Q: The target is a Cyanovirin-N domain-containing protein from an unclassified Rotaria, possibly just one domain of it.

Target sequence: MSGFDRSSRDISLNGTILRATCKQADGTTDSHATLDLNSCIANINGKLVPRSGGNFAASCSQIRLHGTILSCMANGIDGNEVPAQINLSNFIANTDGELVPSE

Starting antibody Fv, numbered sequentially along its heavy (H:) and light (L:) chains: VH: QVQLVQSGGGLVKPGGSLRLSCAASGFSFQFWRMSWIRQAPGKGLEWVSDISSTGGSTEYADFVKGRLTISRDNVKNSMYLHMNSLRVEDTAVYYCARRGDGYAVWGQGTLVTVSA VL: EIVMTQSPGTLSLSPGETATLSCRASQMINEKVLAWYQQRRGQAPRLLIYGASTRDTDTPDRFRGSGSGTDFILTISRLEPEDFAVYYCQYKLGQSLTFGQGTKLEIK

Computed backbone of the complex, before any changes:
Amino acid sequence: MSGFDRSSRDISLNGTILRATCKQADGTTDSHATLDLNSCIANINGKLVPRSGGNFAASCSQIRLHGTILSCMANGIDGNEVPAQINLSNFIANTDGELVPSE
Amino acid sequence: QVQLVQSGGGLVKPGGSLRLSCAASGFSFQFWRMSWIRQAPGKGLEWVSDISSTGGSTEYADFVKGRLTISRDNVKNSMYLHMNSLRVEDTAVYYCARRGDGYAVWGQGTLVTVSA
Amino acid sequence: EIVMTQSPGTLSLSPGETATLSCRASQMINEKVLAWYQQRRGQAPRLLIYGASTRDTDTPDRFRGSGSGTDFILTISRLEPEDFAVYYCQYKLGQSLTFGQGTKLEIK
Repeated sequence: MSGFDRSSRDISLNGTILRATCKQADGTTDSHATLDLNSCIANINGKLVPRSGGNFAASCSQIRLHGTILSCMANGIDGNEVPAQINLSNFIANTDGELVPSE
Repeated sequence: QVQLVQSGGGLVKPGGSLRLSCAASGFSFQFWRMSWIRQAPGKGLEWVSDISSTGGSTEYADFVKGRLTISRDNVKNSMYLHMNSLRVEDTAVYYCARRGDGYAVWGQGTLVTVSA
Repeated sequence: EIVMTQSPGTLSLSPGETATLSCRASQMINEKVLAWYQQRRGQAPRLLIYGASTRDTDTPDRFRGSGSGTDFILTISRLEPEDFAVYYCQYKLGQSLTFGQGTKLEIK
């Protein structure tokens, strides 16, 4: 299964909202798609994991996107912040113009 | 289990209005584009309308533009079709369906009858 | 606007036979958006094939999709009693979604 970035452009992050111009399956039609990453990523003891309703941003700071790599400073179990990353391409698909996370 | 359960529909006179509802369960509704598809008695399938996962983009077939409004509520995991100025030719079973790599999930259908 | 024309309108066969259903687009289409559906009497449609040839999860392997360009084929080998139903092809281009008019596969 290819990641969303193989068929999308103008990939950006505004707060926790992922934005992309996704090519529909017809190969010619673009969709301006968004996905709130709080709806599909959790912070588990300083590690970012895909999880429906995970609300990762409640325990993360300095959230940024470089390419398809989401990074932040995530609260660990001991209360210290640690660097954390997750590659969005590994679990988010472009399904006919919609950004759809897998789990 | 993945399910779309429809409600609404019924008998209405020409010029009347109805609201069809479609409630999702068993999947993350908020990530999926949704459609309405209708089938007149004894006839084939006809696409009616689409709505994007966020509700920010809607599309309508030419024959229904201006009379029908699609909407969704991602908190309630529900989609709606507000139907106005109904005509006898709008008589059909209306299906909601989840759009992906094809329509893999369908509701059970809701009959709308428009008759004097 | 793209019109999907299915043929034949009705196909009468016996269980065990092979059905060949045709779907023709009025102009060249990307097979990635071509799908086939089965509708048994009194039921909602069921996705069989998407991307012209990819079977959906629950679709038996006796259902095979093929074709490209303007001509697409659904082949149903070793027909079972439950396969006698109406079949629709479907294509999407941008904002327009089009179903073929259907082929009724009926028991001889």

A: All structures and binding effects here, however plausible, are computed rather than measured.

Q: What does the swap L:L93I do in CDR-L3?

A: The modelled interaction gets stronger, making this candidate the running best. L:Leu93 only grazes target Asp26, and isoleucine has no steady contact, so the benefit is probably indirect. Elsewhere, H:Arg99 gains a hydrogen bond to target Gln24, while L:Asn30 loses one to the backbone of target Ala25.

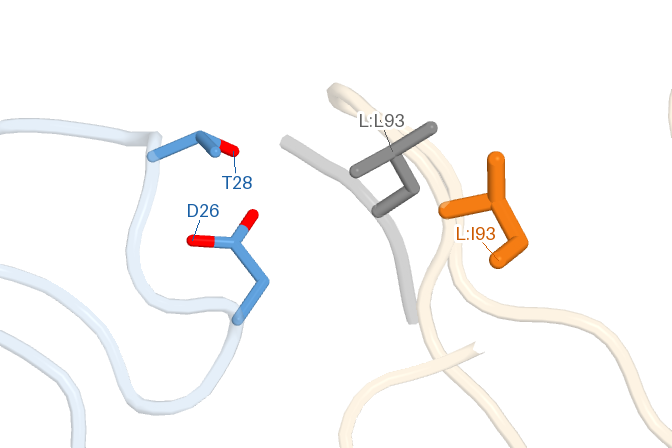
L:L93I near target Asp26 and Thr28, with the old side chain gray, the new one orange and target residues blue. Each close-up shows one of several predicted models, with close polar atoms joined by dashes; the text follows the consensus of the predictions, so the two can differ.

Q: With L:Ile93 in place, what about L:N30G in CDR-L1?

A: It weakens the modelled interaction, so the asparagine stays. L:Asn30 lightly touches the target's Ala25–Gly27 loop, and glycine loses that contact. L:Gly94 gains a backbone hydrogen bond to target Asp26, but L:Lys92 loses its salt bridge there and H:Arg99 its bond to Gln24. The asparagine may help steady this edge of the interface.

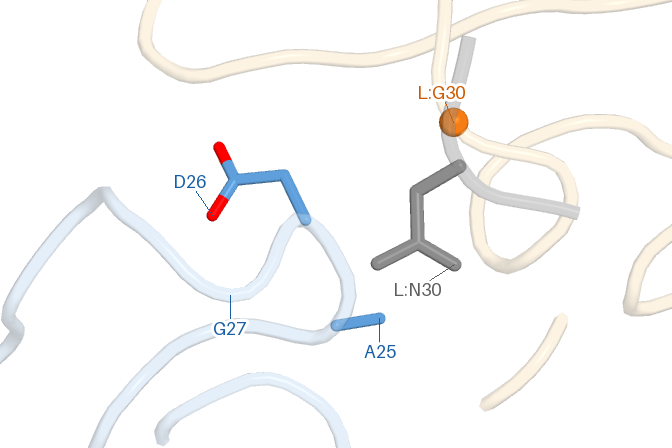
L:N30G beside target Ala25, Asp26 and Gly27.

Q: How do H:W32L and H:S53D fare together?

A: The modelled interaction gets much weaker, and both are dropped. H:Trp32 in CDR-H1 rests on target Val100, and H:Ser53 in CDR-H2 hydrogen-bonds to target Glu98. The candidate has no reliable placement. Leucine offers less packing surface and aspartate could repel Glu98, so either might be responsible.

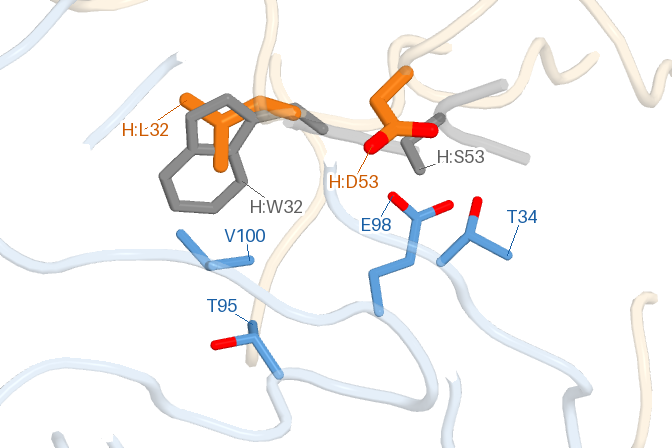
H:S53D and H:W32L with target Thr34, Thr95, Glu98 and Val100.

Q: And H:S52D with L:G94A?

A: This pair is weaker than the running best in the model. H:Ser52 in CDR-H2 barely reaches target Glu98, and aspartate puts a like charge beside it. L:Ala94 turns glycine's light contacts into packing on target Thr29 and a backbone hydrogen bond to Asp26, but L:Lys92 loses its salt bridge. Repulsion is a plausible cost, though neither swap is isolated.

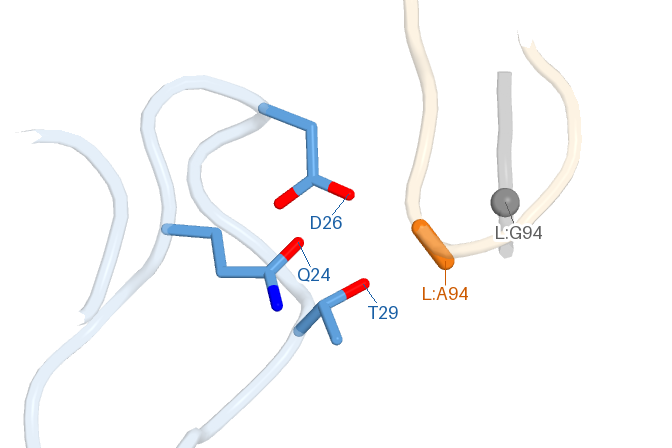
L:G94A near target Gln24, Asp26 and Thr29.

Q: What happens with L:G94K alone?

A: The modelled interaction weakens, and glycine is kept. Where L:Gly94 skims target Asp26 and Thr29, lysine makes a backbone hydrogen bond to Asp26 but no salt bridge. H:Arg99 also loses its bond to target Gln24. Adding a side chain here may disturb nearby contacts.

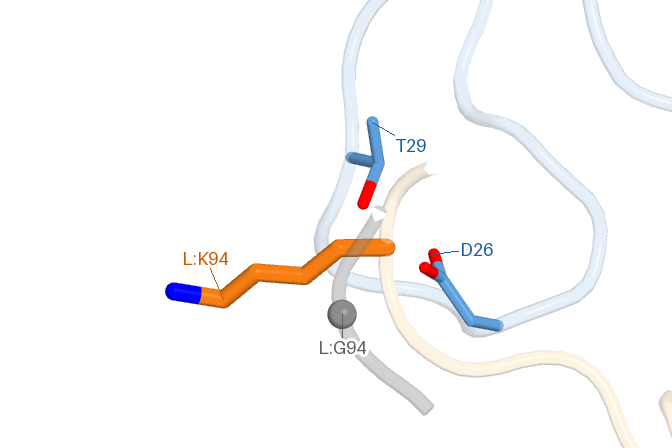
L:G94K beside target Asp26 and Thr29.

Q: Moving to CDR-H3, what does H:R99N do?

A: The candidate is set aside with a far weaker modelled interaction. H:Arg99 forms a salt bridge with target Asp96 and a hydrogen bond to Gln24, whereas the short, neutral asparagine only brushes Asp96. L:Asn30 gains packing on target Asp26, but the H:Ser53 backbone bond and the L:Lys92 salt bridge go. Arginine's reach and charge both seem useful.

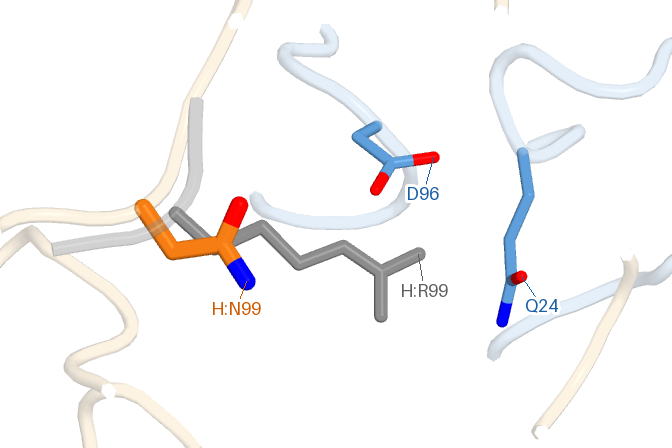
H:R99N with target Gln24 and Asp96.

Q: How about H:F31L in CDR-H1?

A: The modelled interaction becomes much weaker, so the running best stands. H:Phe31 lies against target Leu35, Ser39 and Pro101, and with leucine the complex cannot be placed with confidence. Leucine is also hydrophobic, which suggests that this patch needs the broad, flat face of a ring.

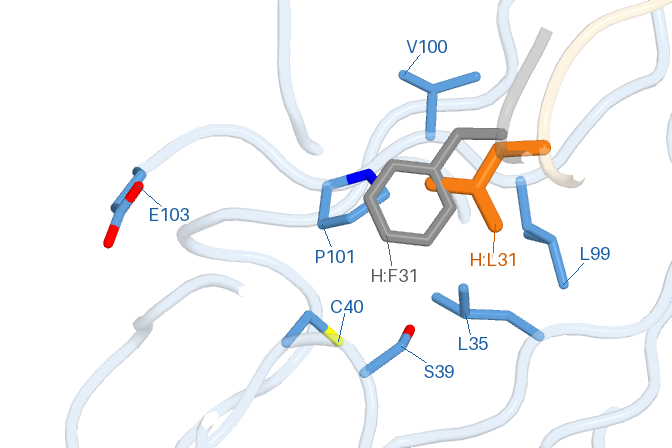
H:F31L among target Leu35, Ser39, Cys40, Leu99, Val100, Pro101 and Glu103.

Q: What comes of H:S53K with L:V33E?

A: A much weaker modelled interaction, and neither is kept. The serine bonds to target Glu98, while L:Val33 in CDR-L1 sits against target Ala25 and Asp26. No dependable pose emerges for the candidate. Lysine may be too long despite its complementary charge, or glutamate may be repelled by Asp26.

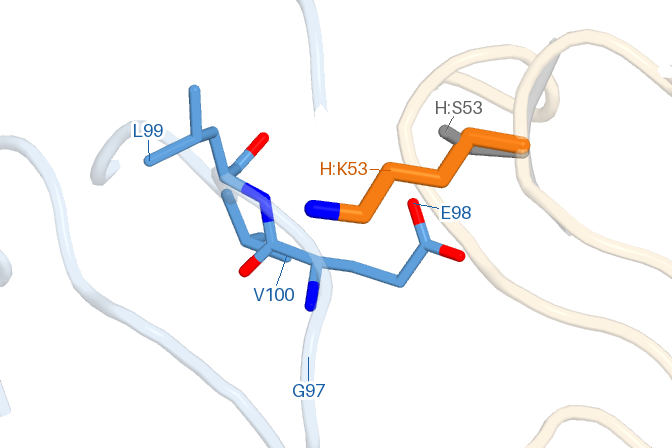
H:S53K laid onto the earlier design's pose, beside target Gly97, Glu98, Leu99 and Val100.

Q: And H:G100L with L:V33I?

A: The modelled interaction weakens sharply, leaving the running best unchanged. H:Gly100 in CDR-H3 just touches target Thr95 and Asp96, and L:Val33 meets the Ala25–Asp26 loop. Both swaps add bulk, so crowding is possible, but the candidate's placement is too uncertain to show it.

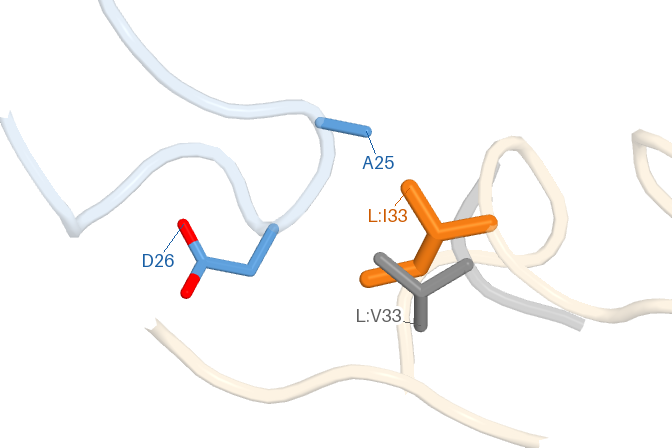
L:V33I laid onto the earlier design's pose, near target Ala25 and Asp26.

Q: What do H:R33K and H:D101N do?

A: Together they make the modelled interaction weaker and are discarded. H:Arg33 in CDR-H1 lies along target Glu98 and forms a salt bridge with it. Lysine keeps only the packing, perhaps because it lacks arginine's reach and forked tip. H:Asn101 in CDR-H3 grazes target Thr95 just as aspartate does, and H:Arg99 loses its Gln24 bond. The missing salt bridge is a likely contributor, without being isolated.

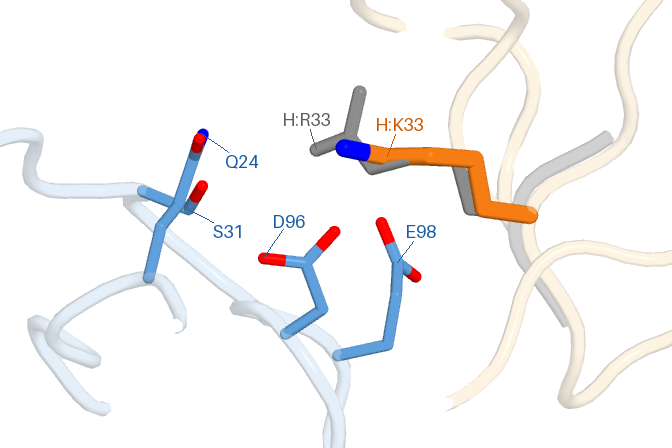
H:R33K with target Gln24, Ser31, Asp96 and Glu98.

Q: How does H:F31Y with H:S52N compare?

A: The modelled interaction is stronger, and both swaps enter the running best. H:Tyr31 keeps phenylalanine's packing on target Leu35, Ser39 and Pro101, extends it to Val100, and hydrogen-bonds to the backbone and side chain of Ser39. H:Asn52, like serine, hardly touches target Glu98, while L:Asn30 gains packing on Asp26. The contacts point toward tyrosine's ring and hydroxyl, but the credit belongs to the pair.

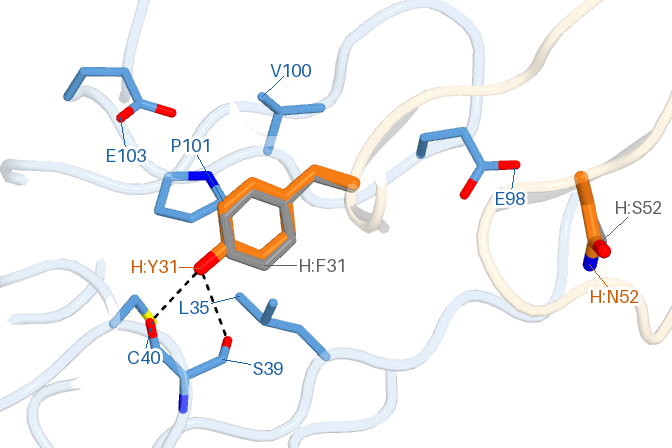
H:F31Y and H:S52N with target Leu35, Ser39, Cys40, Glu98, Val100, Pro101 and Glu103.

Q: From that design, what about H:S28E with H:S53R?

A: The modelled interaction is far weaker, so both serines remain. H:Ser28 in CDR-H1 hydrogen-bonds to target Glu103, and H:Ser53 to Glu98. The candidate has no trustworthy pose. Glutamate could repel Glu103, and arginine may not fit where a small hydroxyl does.

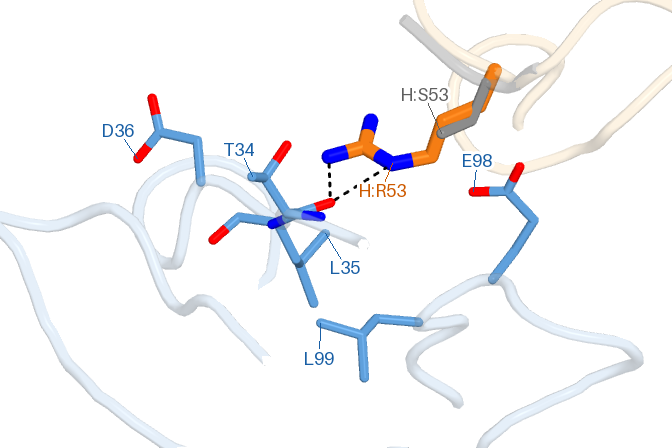
H:S53R near target Thr34, Leu35, Asp36, Glu98 and Leu99.

Q: What does H:Y31R do?

A: It greatly weakens the modelled interaction, and tyrosine stays. No convincing placement remains to compare with tyrosine's packing and its bonds to target Ser39. Arginine can donate hydrogen bonds, but like leucine it lacks the aromatic ring that this largely nonpolar patch appears to favor.

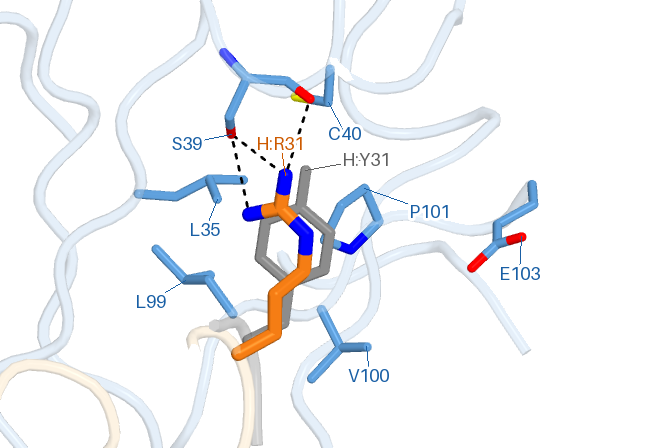
H:Y31R among target Leu35, Ser39, Cys40, Leu99, Val100, Pro101 and Glu103.

Q: And H:S53A with L:V33P?

A: The modelled interaction gets weaker than in the running best. H:Ala53 retains the backbone hydrogen bond to target Glu98 but lacks the hydroxyl for the side-chain bond. L:Pro33 gives up valine's contact with target Ala25 and Asp26, and L:Asn30 stops packing on Asp26. Either swap could account for the loss.

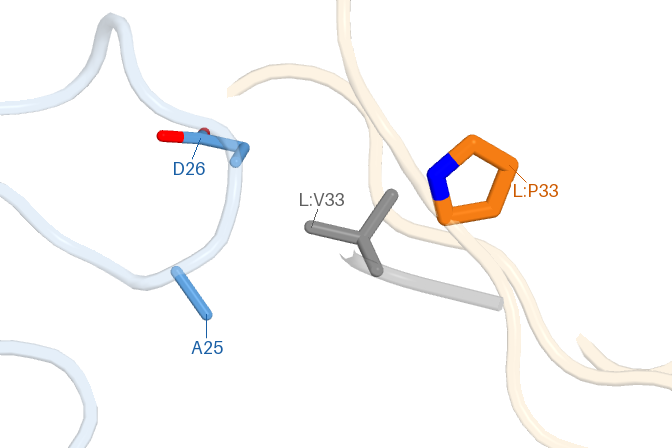
L:V33P beside target Ala25 and Asp26.

Q: How do H:Q30N and H:R99M fare?

A: The modelled interaction is much weaker, and neither carries forward. H:Asn30 in CDR-H1 skims target Ser39 as glutamine does. H:Met99 has no steady contact in place of arginine's salt bridge to target Asp96. H:Asp101 and L:Lys92 pick up contacts around target Thr95 and Asp96, but H:Tyr31 loses packing and a bond at Ser39, and L:Lys92 loses its salt bridge. Together with H:R99N, this suggests that the positive charge matters.

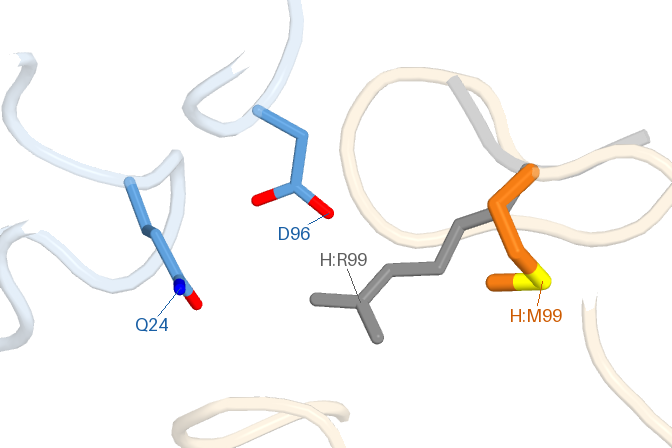
H:R99M with target Gln24 and Asp96.

Q: What about H:D101S?

A: It gives a weaker modelled interaction, so aspartate is retained. Both side chains only brush target Thr95, and the contacts do not explain the difference.

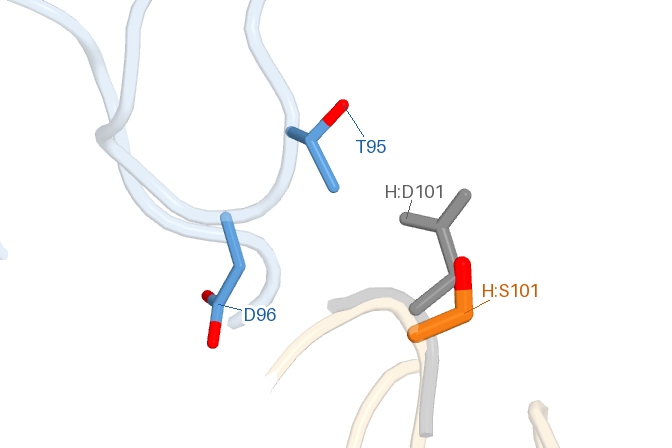
H:D101S near target Thr95 and Asp96.

Q: Which design is best overall?

A: The one carrying L:L93I, H:F31Y and H:S52N. Its modelled interaction is much stronger than the starting design's, and its interface is predicted with confidence.

Final sequence: VH: QVQLVQSGGGLVKPGGSLRLSCAASGFSFQYWRMSWIRQAPGKGLEWVSDINSTGGSTEYADFVKGRLTISRDNVKNSMYLHMNSLRVEDTAVYYCARRGDGYAVWGQGTLVTVSA VL: EIVMTQSPGTLSLSPGETATLSCRASQMINEKVLAWYQQRRGQAPRLLIYGASTRDTDTPDRFRGSGSGTDFILTISRLEPEDFAVYYCQYKIGQSLTFGQGTKLEIK

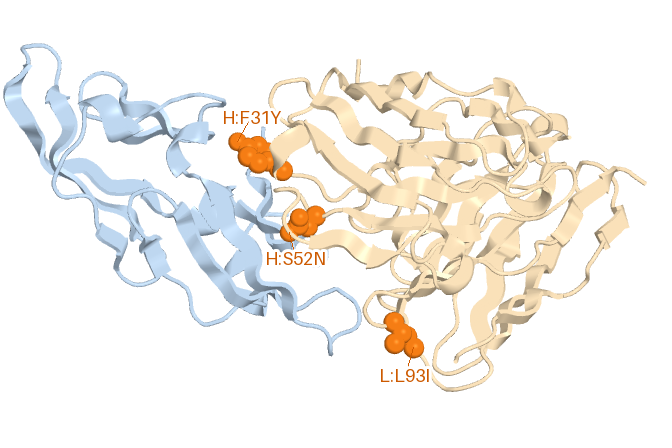
The whole final complex, with the target pale blue, the binder pale orange and side chains that differ from the start as orange spheres.

Q: What does this target want from a binder?

A: The predictions favor an aromatic ring at H:31 over target Leu35, Ser39, Val100 and Pro101, with tyrosine adding hydrogen bonds and H:Trp32 packing alongside. They also favor positive partners for the target's acids: H:Arg99 for Asp96, H:Arg33 for Glu98 and L:Lys92 for Asp26. Small hydroxyls at H:Ser53 and H:Ser28 meet target Glu98 and Glu103. Around the target's Ala25–Asp26 loop, the favored set is L:Asn30, a compact L:Val33 and L:Gly94, with L:Ile93 apparently helping indirectly.

The predictions argue against losing the ring at H:31, neutralizing H:Arg99 or swapping H:Asp101 for serine. More tentatively, since these swaps come in pairs, they disfavor new acids facing the target's acids and extra bulk at H:53, H:100 or L:33.